Scientist: A lysine near the end of the target's chain stands out, on a loop beside a helical surface. The target is the lactose-specific EIIA component of a Heyndrickxia PTS system, possibly just one domain of it.

Target: MNLFAFQLISKAGDSFSMMMEGLENAKAGNIVEAKKLMKDAKDTLNEAHKIHTELLVKEAQGETITYSPILVHAQDHMTKASLADIFINEQINLYQIIFEMKEGKVV

Starting antibody Fv: VH: EVQLQQPGPVLVKPGASVRMSCKASGYIFDAYRMNWVKQSHGKSLEWIGIILPYAGLKKYNQKFKGKATLTVDTSSSTAYMELNSLTSEDSAVYYCTRLHFYGNSGTYESYWGQGTSVTVSS VL: DVVLTQTPLSLPVNIGDQASISCKSTKSVLNDRGLNRLDWYLQKPGQSPQLLIYLASNRYSGVPDRFSGSGSGTDFTLKISRVEAEDLGVYYCFQDLKDSTFGSGTKLEIK

Structure prediction before any mutation:
Amino acid sequence: MNLFAFQLISKAGDSFSMMMEGLENAKAGNIVEAKKLMKDAKDTLNEAHKIHTELLVKEAQGETITYSPILVHAQDHMTKASLADIFINEQINLYQIIFEMKEGKVV
Amino acid sequence: EVQLQQPGPVLVKPGASVRMSCKASGYIFDAYRMNWVKQSHGKSLEWIGIILPYAGLKKYNQKFKGKATLTVDTSSSTAYMELNSLTSEDSAVYYCTRLHFYGNSGTYESYWGQGTSVTVSS
Amino acid sequence: DVVLTQTPLSLPVNIGDQASISCKSTKSVLNDRGLNRLDWYLQKPGQSPQLLIYLASNRYSGVPDRFSGSGSGTDFTLKISRVEAEDLGVYYCFQDLKDSTFGSGTKLEIK
Repeated sequence: MNLFAFQLISKAGDSFSMMMEGLENAKAGNIVEAKKLMKDAKDTLNEAHKIHTELLVKEAQGETITYSPILVHAQDHMTKASLADIFINEQINLYQIIFEMKEGKVV
Repeated sequence: EVQLQQPGPVLVKPGASVRMSCKASGYIFDAYRMNWVKQSHGKSLEWIGIILPYAGLKKYNQKFKGKATLTVDTSSSTAYMELNSLTSEDSAVYYCTRLHFYGNSGTYESYWGQGTSVTVSS
Repeated sequence: DVVLTQTPLSLPVNIGDQASISCKSTKSVLNDRGLNRLDWYLQKPGQSPQLLIYLASNRYSGVPDRFSGSGSGTDFTLKISRVEAEDLGVYYCFQDLKDSTFGSGTKLEIK
């Protein structure tokens, strides 16, 4: 049980760190790097979702899942990363539009 | 590997419209601009316009406003150009291209489709 | 509107000759960061255009060092120090300061 919780925390944390690096790249005008980081962040978050799904399958098959503060904490990290994925992607897209307008490529 | 795939030659009648595709692969489609270029036989290249795929924002060469319409389908990584009210002067090869773009490592990148030949004849 | 005029329109050469192609713009292509937004393309027979030089003077990846670009503002030159058979085709200058424009083209051909 705690192994799953630590894996979830680790993957969600790595994903969130990549998203924040993506946003910093977008602020600096490095839009392609920002979008590559967001793709990598999404893949890492999807790995966490796969681990979490394995836990849900075990519960549905009748295994007793010990409920613990560390597991709740891990699920909070996953929720934070999932929300950040949505909002940071929109912020990066806004920076992309700003830089394209500054370059005179669109109106 | 970056590829821009365009359909083969088309024959169309005057007054009709044609819509051609540019299927992109090997890169993050909505991170890059897409340009369209016309080349009439024995003539220079003409820039038609540019589109930013994510936002659908676009800019046209004044010569092609009202003639060309640029769109994208980001879910299929495909850019489209429609030409209306075709005349013999629209007979040309039409390219989709990432003319140039500042790459991840600070290098410029340029990729072109193979072109779609449009022939307008009665 | 920015118009790019290339001279000559046709340039017959022998293998091993030097070649020089001029591109003149009706407006400066120098942006507010000091970069000349002018590129050079080669279109070989039956092929799509390929990038040779970007930002006036930088060779694109894989382009031989016999190609060089120079100039600033409104006047630009592409030079080929020793023409080879693979260099045949039509050369275009291109600007993208705001909108985008191709030059009139220069056909490089063997005498």

Colleague: That is target K105, with every chain numbered sequentially, including heavy and light. All structures and binding changes here are computed predictions, not observations.

Scientist: What does heavy Y32→N do in CDR-H1?

Colleague: It is predicted to be harmful. The tyrosine rests against target V32, and with asparagine the complex has no reliable placement. A small polar group probably covers that valine poorly.

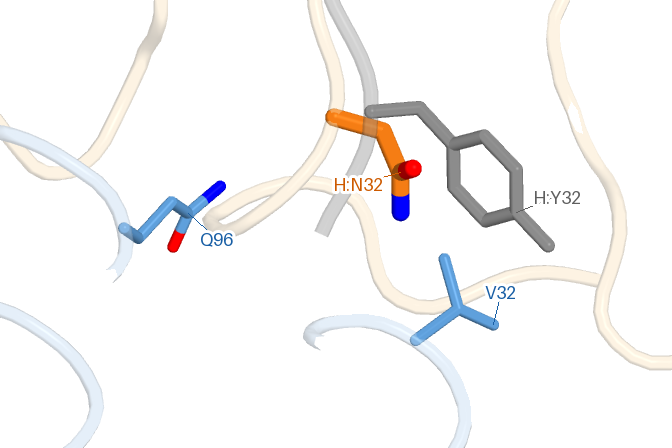
Heavy Y32→N overlaid on the earlier pose near target V32 and Q96, with the old side chain gray, the new one orange and target residues blue. The close-ups each come from a single predicted structure, whose polar contacts are dashed; the discussion ignores those that don't recur across predictions.

Scientist: And heavy Y54→F, in CDR-H2?

Colleague: It ranks lower. The tyrosine hydrogen-bonds to target E90 and N93, while the phenylalanine variant's pose is uncertain. Only the hydroxyl is removed, so those bonds likely matter.

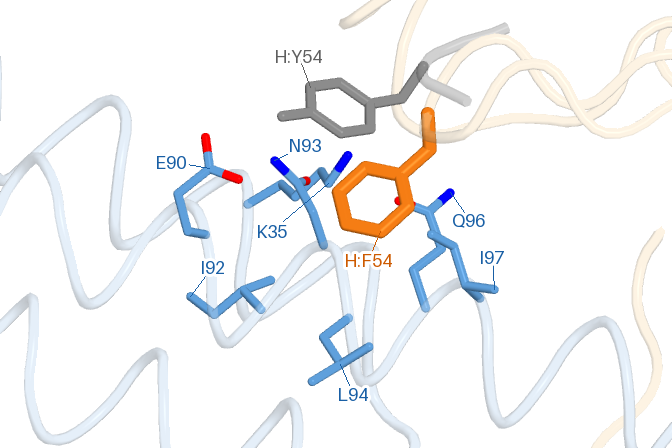
Heavy Y54→F overlaid on the earlier pose near target E90, N93 and I97.

Scientist: What about heavy D30→T + K58→T?

Colleague: Computed binding goes up. Heavy T30 keeps the backbone hydrogen bonds to target K35 and Q96, and replaces the salt bridge to K35 with a hydrogen bond. Heavy position 58, previously without steady contact, now grazes target V106. Neither mutation can be credited alone, and both carry forward.

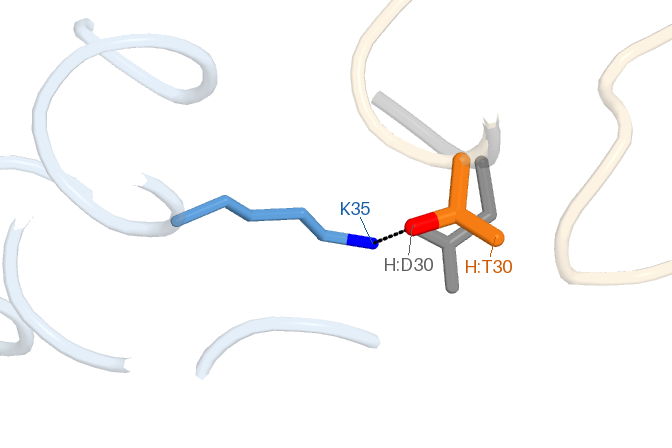
Heavy D30→T beside target K35.

Scientist: How does heavy S105→T fare in CDR-H3?

Colleague: It is computed to be favorable and joins the best design so far. The serine hydrogen-bonds to target N30 and E33, whereas threonine simply lies against N30. Losing those bonds doesn't explain a gain, though the extra methyl may improve the fit.

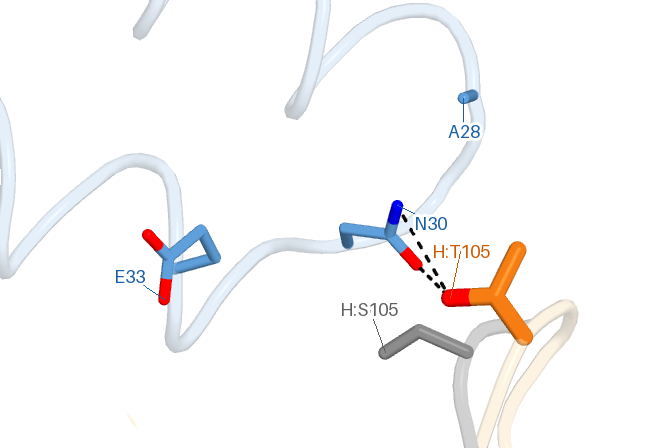
Heavy S105→T near target A28, N30 and E33.

Scientist: And next door, heavy N104→K?

Colleague: That is predicted to destabilize the complex. The asparagine hydrogen-bonds to the backbone of target A28; lysine gives this up and leans on target N30. Nonspecific contact may be poor compensation here.

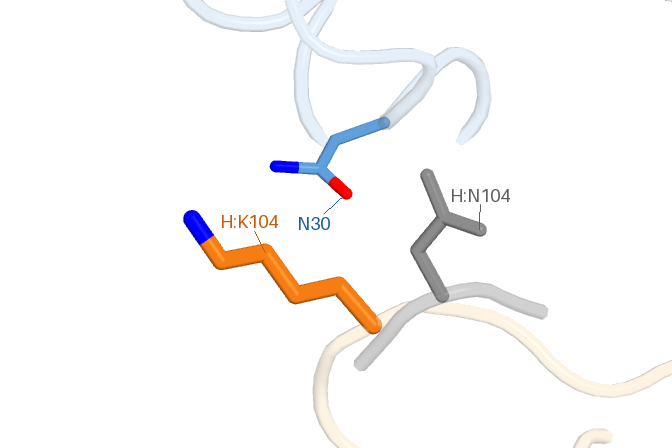
Heavy N104→K beside target N30, with the old binder overlaid on the new pose.

Scientist: What comes of heavy R33→L + G103→R?

Colleague: The pair is predicted to be helpful, and both stay. Heavy R33 in CDR-H1 forms a salt bridge with target E100 but also sits near the positive K105. Leucine touches both without a charge, perhaps relieving repulsion. The new heavy R103 in CDR-H3 only brushes target A28, G29, N30 and E103. Heavy T58 also gains a backbone hydrogen bond with target V107, and heavy H100 reaches target V32, so the cause isn't isolated.

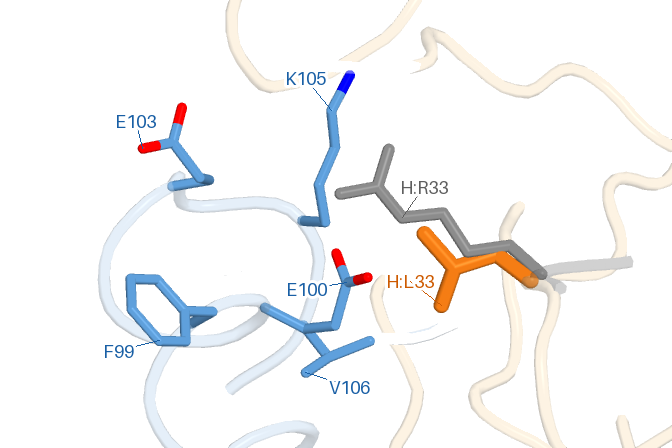
Heavy R33→L near target E100 and K105.

Scientist: Then heavy I28→T + L57→F?

Colleague: Computed binding goes down sharply. Heavy I28 in CDR-H1 lies along target K35 and K36, and threonine loses that contact. In CDR-H2, phenylalanine keeps leucine's contacts with target I97 and V106 and adds M101. Lost cover over the lysines is a plausible cause, but the larger ring could contribute.

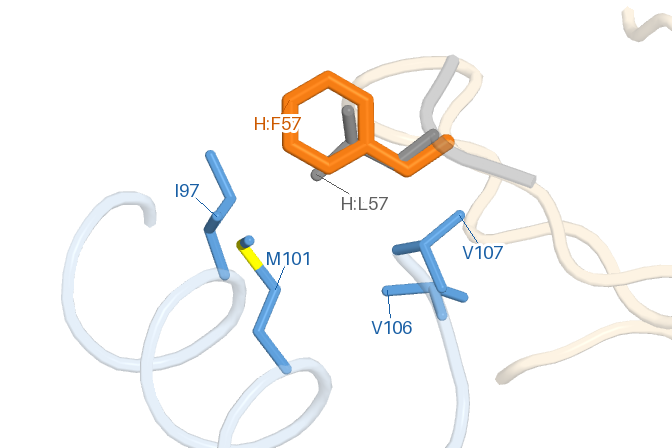
Heavy L57→F among target I97, M101 and V106.

Scientist: What does heavy N104→K do in the present background?

Colleague: It is predicted to be harmless but no improvement, so asparagine stays. The asparagine now hydrogen-bonds to target E33, and lysine bonds to target N25 instead, with both touching N30 and E33. This time one bond replaces another, which may explain the different result.

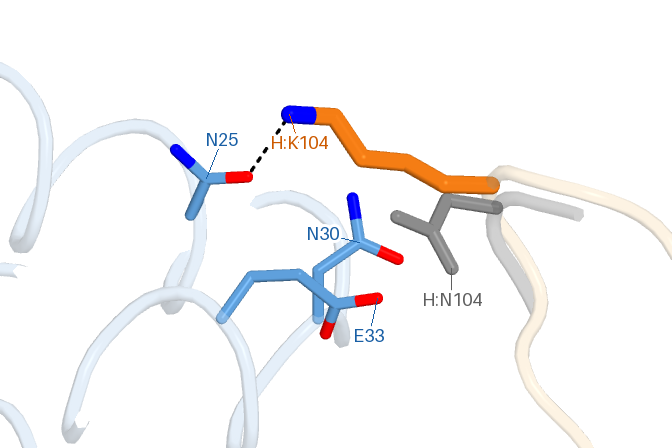
Heavy N104→K near target N25, N30 and E33.

Scientist: How about heavy I28→W + Y54→S?

Colleague: This step is computed to be unfavorable. Tryptophan retains target K36 but loses K35, and heavy T30's bonds to K35 disappear too. Serine bonds to target Q96, abandoning the tyrosine's bond to E90 and its contact with N93 and I97. Either change could be responsible.

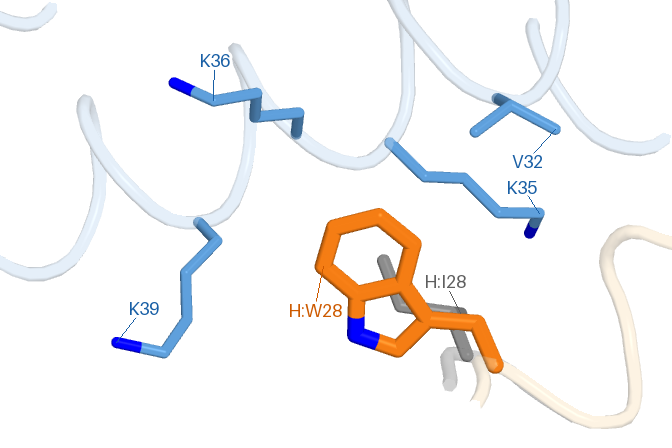
Heavy I28→W near target K35, K36 and K39.

Scientist: And heavy I28→W + K59→L?

Colleague: That ranks far lower. Heavy K59 in CDR-H2 hydrogen-bonds to the backbone of target G104 and lies against K105. A leucine side chain cannot make that bond, but the variant has no dependable pose, and the tryptophan may share the blame.

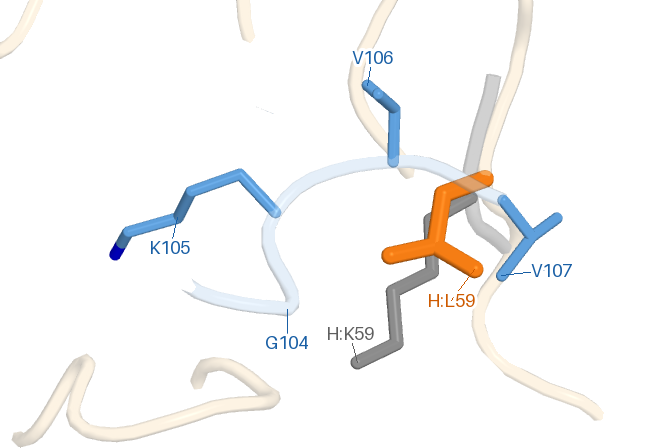
Heavy K59→L overlaid on the earlier pose near target G104 and K105.

Scientist: What happens with heavy L33→S?

Colleague: Computed binding goes down. Leucine fits against target E100 and K105, while serine hardly reaches E100. Removing the charge here seems insufficient without enough bulk to meet those side chains.

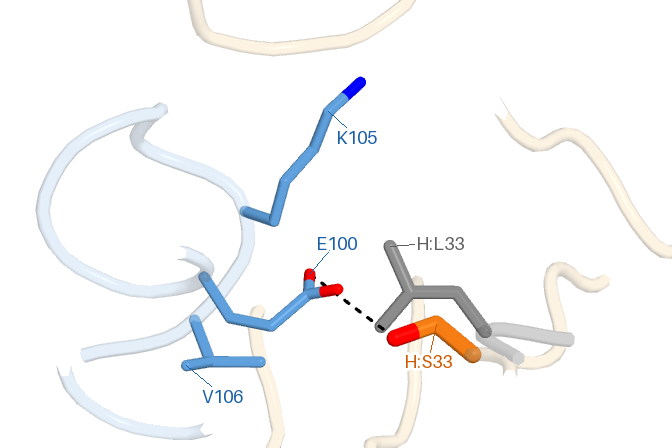
Heavy L33→S near target E100 and K105.

Scientist: And heavy Y102→H, in CDR-H3?

Colleague: It ranks about level, and tyrosine stays. Close contact with target V32 becomes a glancing one, so this position seems to tolerate a smaller ring.

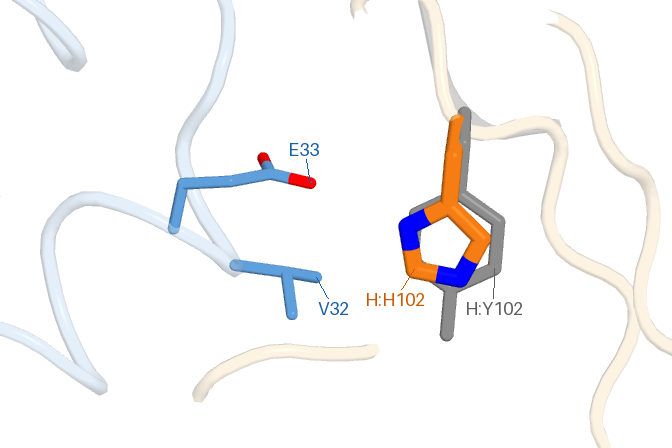
Heavy Y102→H near target V32 and E33.

Scientist: What of heavy Y54→R?

Colleague: It is predicted to be very harmful. Arginine keeps contact with target N93 but loses the E90 bond and I97, and the salt bridge from light D96 to target K105 also goes. Although E90 is acidic, no salt bridge forms with it. Taken with the other substitutions here, this suggests both ring and hydroxyl are useful.

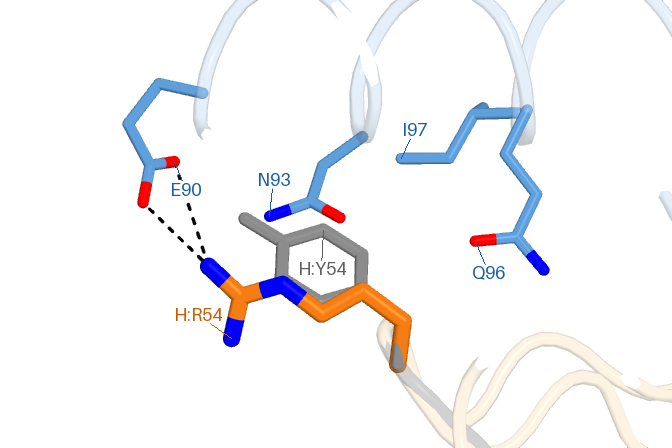
Heavy Y54→R near target E90, N93 and I97.

Scientist: How does heavy I28→Y compare?

Colleague: It ranks lower. Like tryptophan, tyrosine touches target K36 but not K35, and heavy A31 loses K35 too. Isoleucine's compact, branched shape may suit the lysines' hydrocarbon stems better than a ring does.

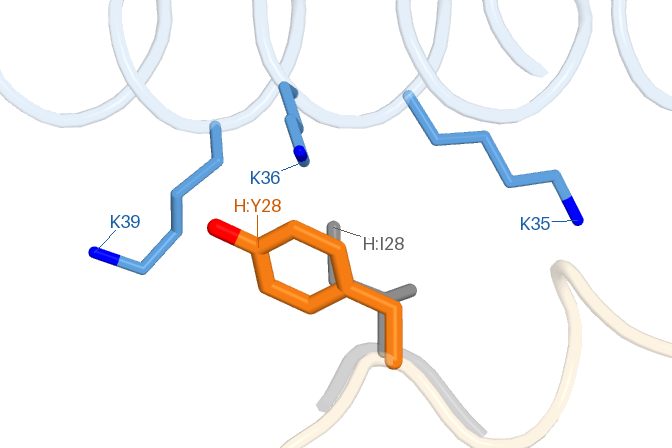
Heavy I28→Y near target K35, K36 and K39.

Scientist: And heavy Y32→F + Y102→R?

Colleague: Together they are predicted to destabilize the complex greatly. Phenylalanine still meets target V32, while arginine leaves that valine for a salt bridge with target E33. The new bridge doesn't rescue the pair; losing the ring at heavy 102, the hydroxyl at heavy 32, or both may be the cost.

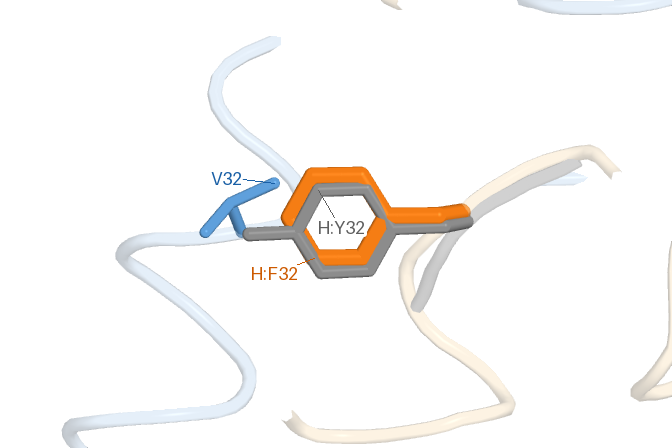
Heavy Y32→F beside target V32.

Scientist: What about heavy A31→T + K59→Q?

Colleague: They are computed to be strongly unfavorable. Heavy A31 in CDR-H1 nestles against target V32 and K35, where threonine might crowd. Glutamine is shorter than lysine and might miss the target G104 backbone. Both ideas are tentative, since the variant's placement is unresolved.

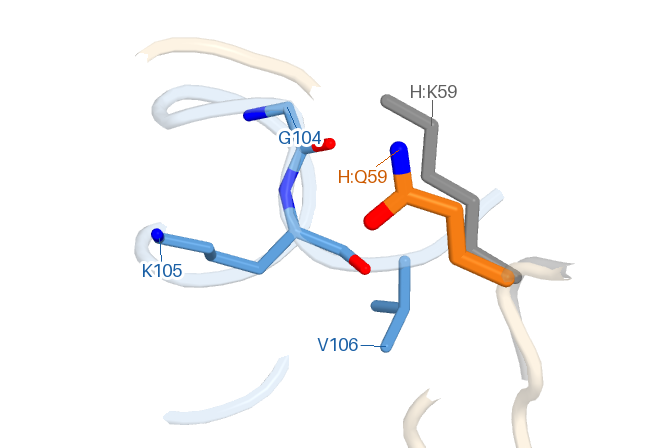
Heavy K59→Q overlaid on the earlier pose near target G104 and K105.

Scientist: And heavy R103→Y?

Colleague: Computed binding drops a long way, and no trustworthy pose emerges. The arginine's light contacts with target A28, G29, N30 and E103 don't explain so large an effect. Its flexibility or its charge near E103 may matter.

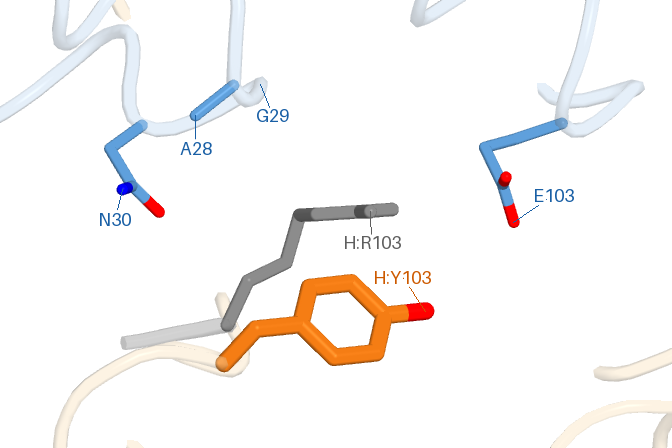
Heavy R103→Y overlaid on the earlier pose near target A28, G29, N30 and E103.

Scientist: Which design comes out best overall?

Colleague: The one carrying heavy D30→T + R33→L + K58→T + G103→R + S105→T, with the light chain unchanged. It ranks far higher than the start, and its predicted interface is moderately confident.

Final design: VH: EVQLQQPGPVLVKPGASVRMSCKASGYIFTAYLMNWVKQSHGKSLEWIGIILPYAGLTKYNQKFKGKATLTVDTSSSTAYMELNSLTSEDSAVYYCTRLHFYRNTGTYESYWGQGTSVTVSS VL: DVVLTQTPLSLPVNIGDQASISCKSTKSVLNDRGLNRLDWYLQKPGQSPQLLIYLASNRYSGVPDRFSGSGSGTDFTLKISRVEAEDLGVYYCFQDLKDSTFGSGTKLEIK

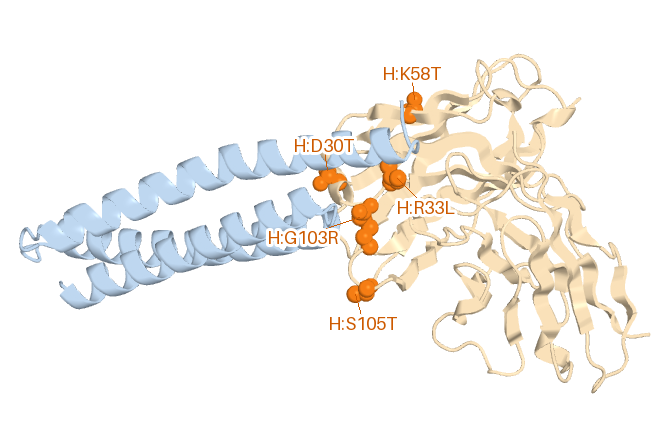
The whole final complex, with the target pale blue, the binder pale orange and side chains that differ from the start as orange spheres.

Scientist: So what does this target want from a binder?

Colleague: The predictions favor nonpolar cover for target V32, K35 and K36, supplied by an aromatic heavy Y32, a small A31, a branched I28 and a ring at heavy 102. They favor tyrosine at heavy 54, bonding to target E90 while lying against N93 and I97, with heavy L52 and L57 also covering I97.

Around target K105, the preferred design has an uncharged, fairly bulky heavy L33, an acidic light D96, and heavy K59 reaching the neighboring backbone. Threonine is favored at heavy 105, and arginine over tyrosine at heavy 103. The support for heavy T30, A31, L57, T58 and K59 is less direct, since those positions change only in pairs.

The predictions argue against large rings at heavy 28, small polar residues at heavy 32 or 33, and replacing heavy Y54. Nor is a charge automatically helpful just because the target offers an opposite one nearby.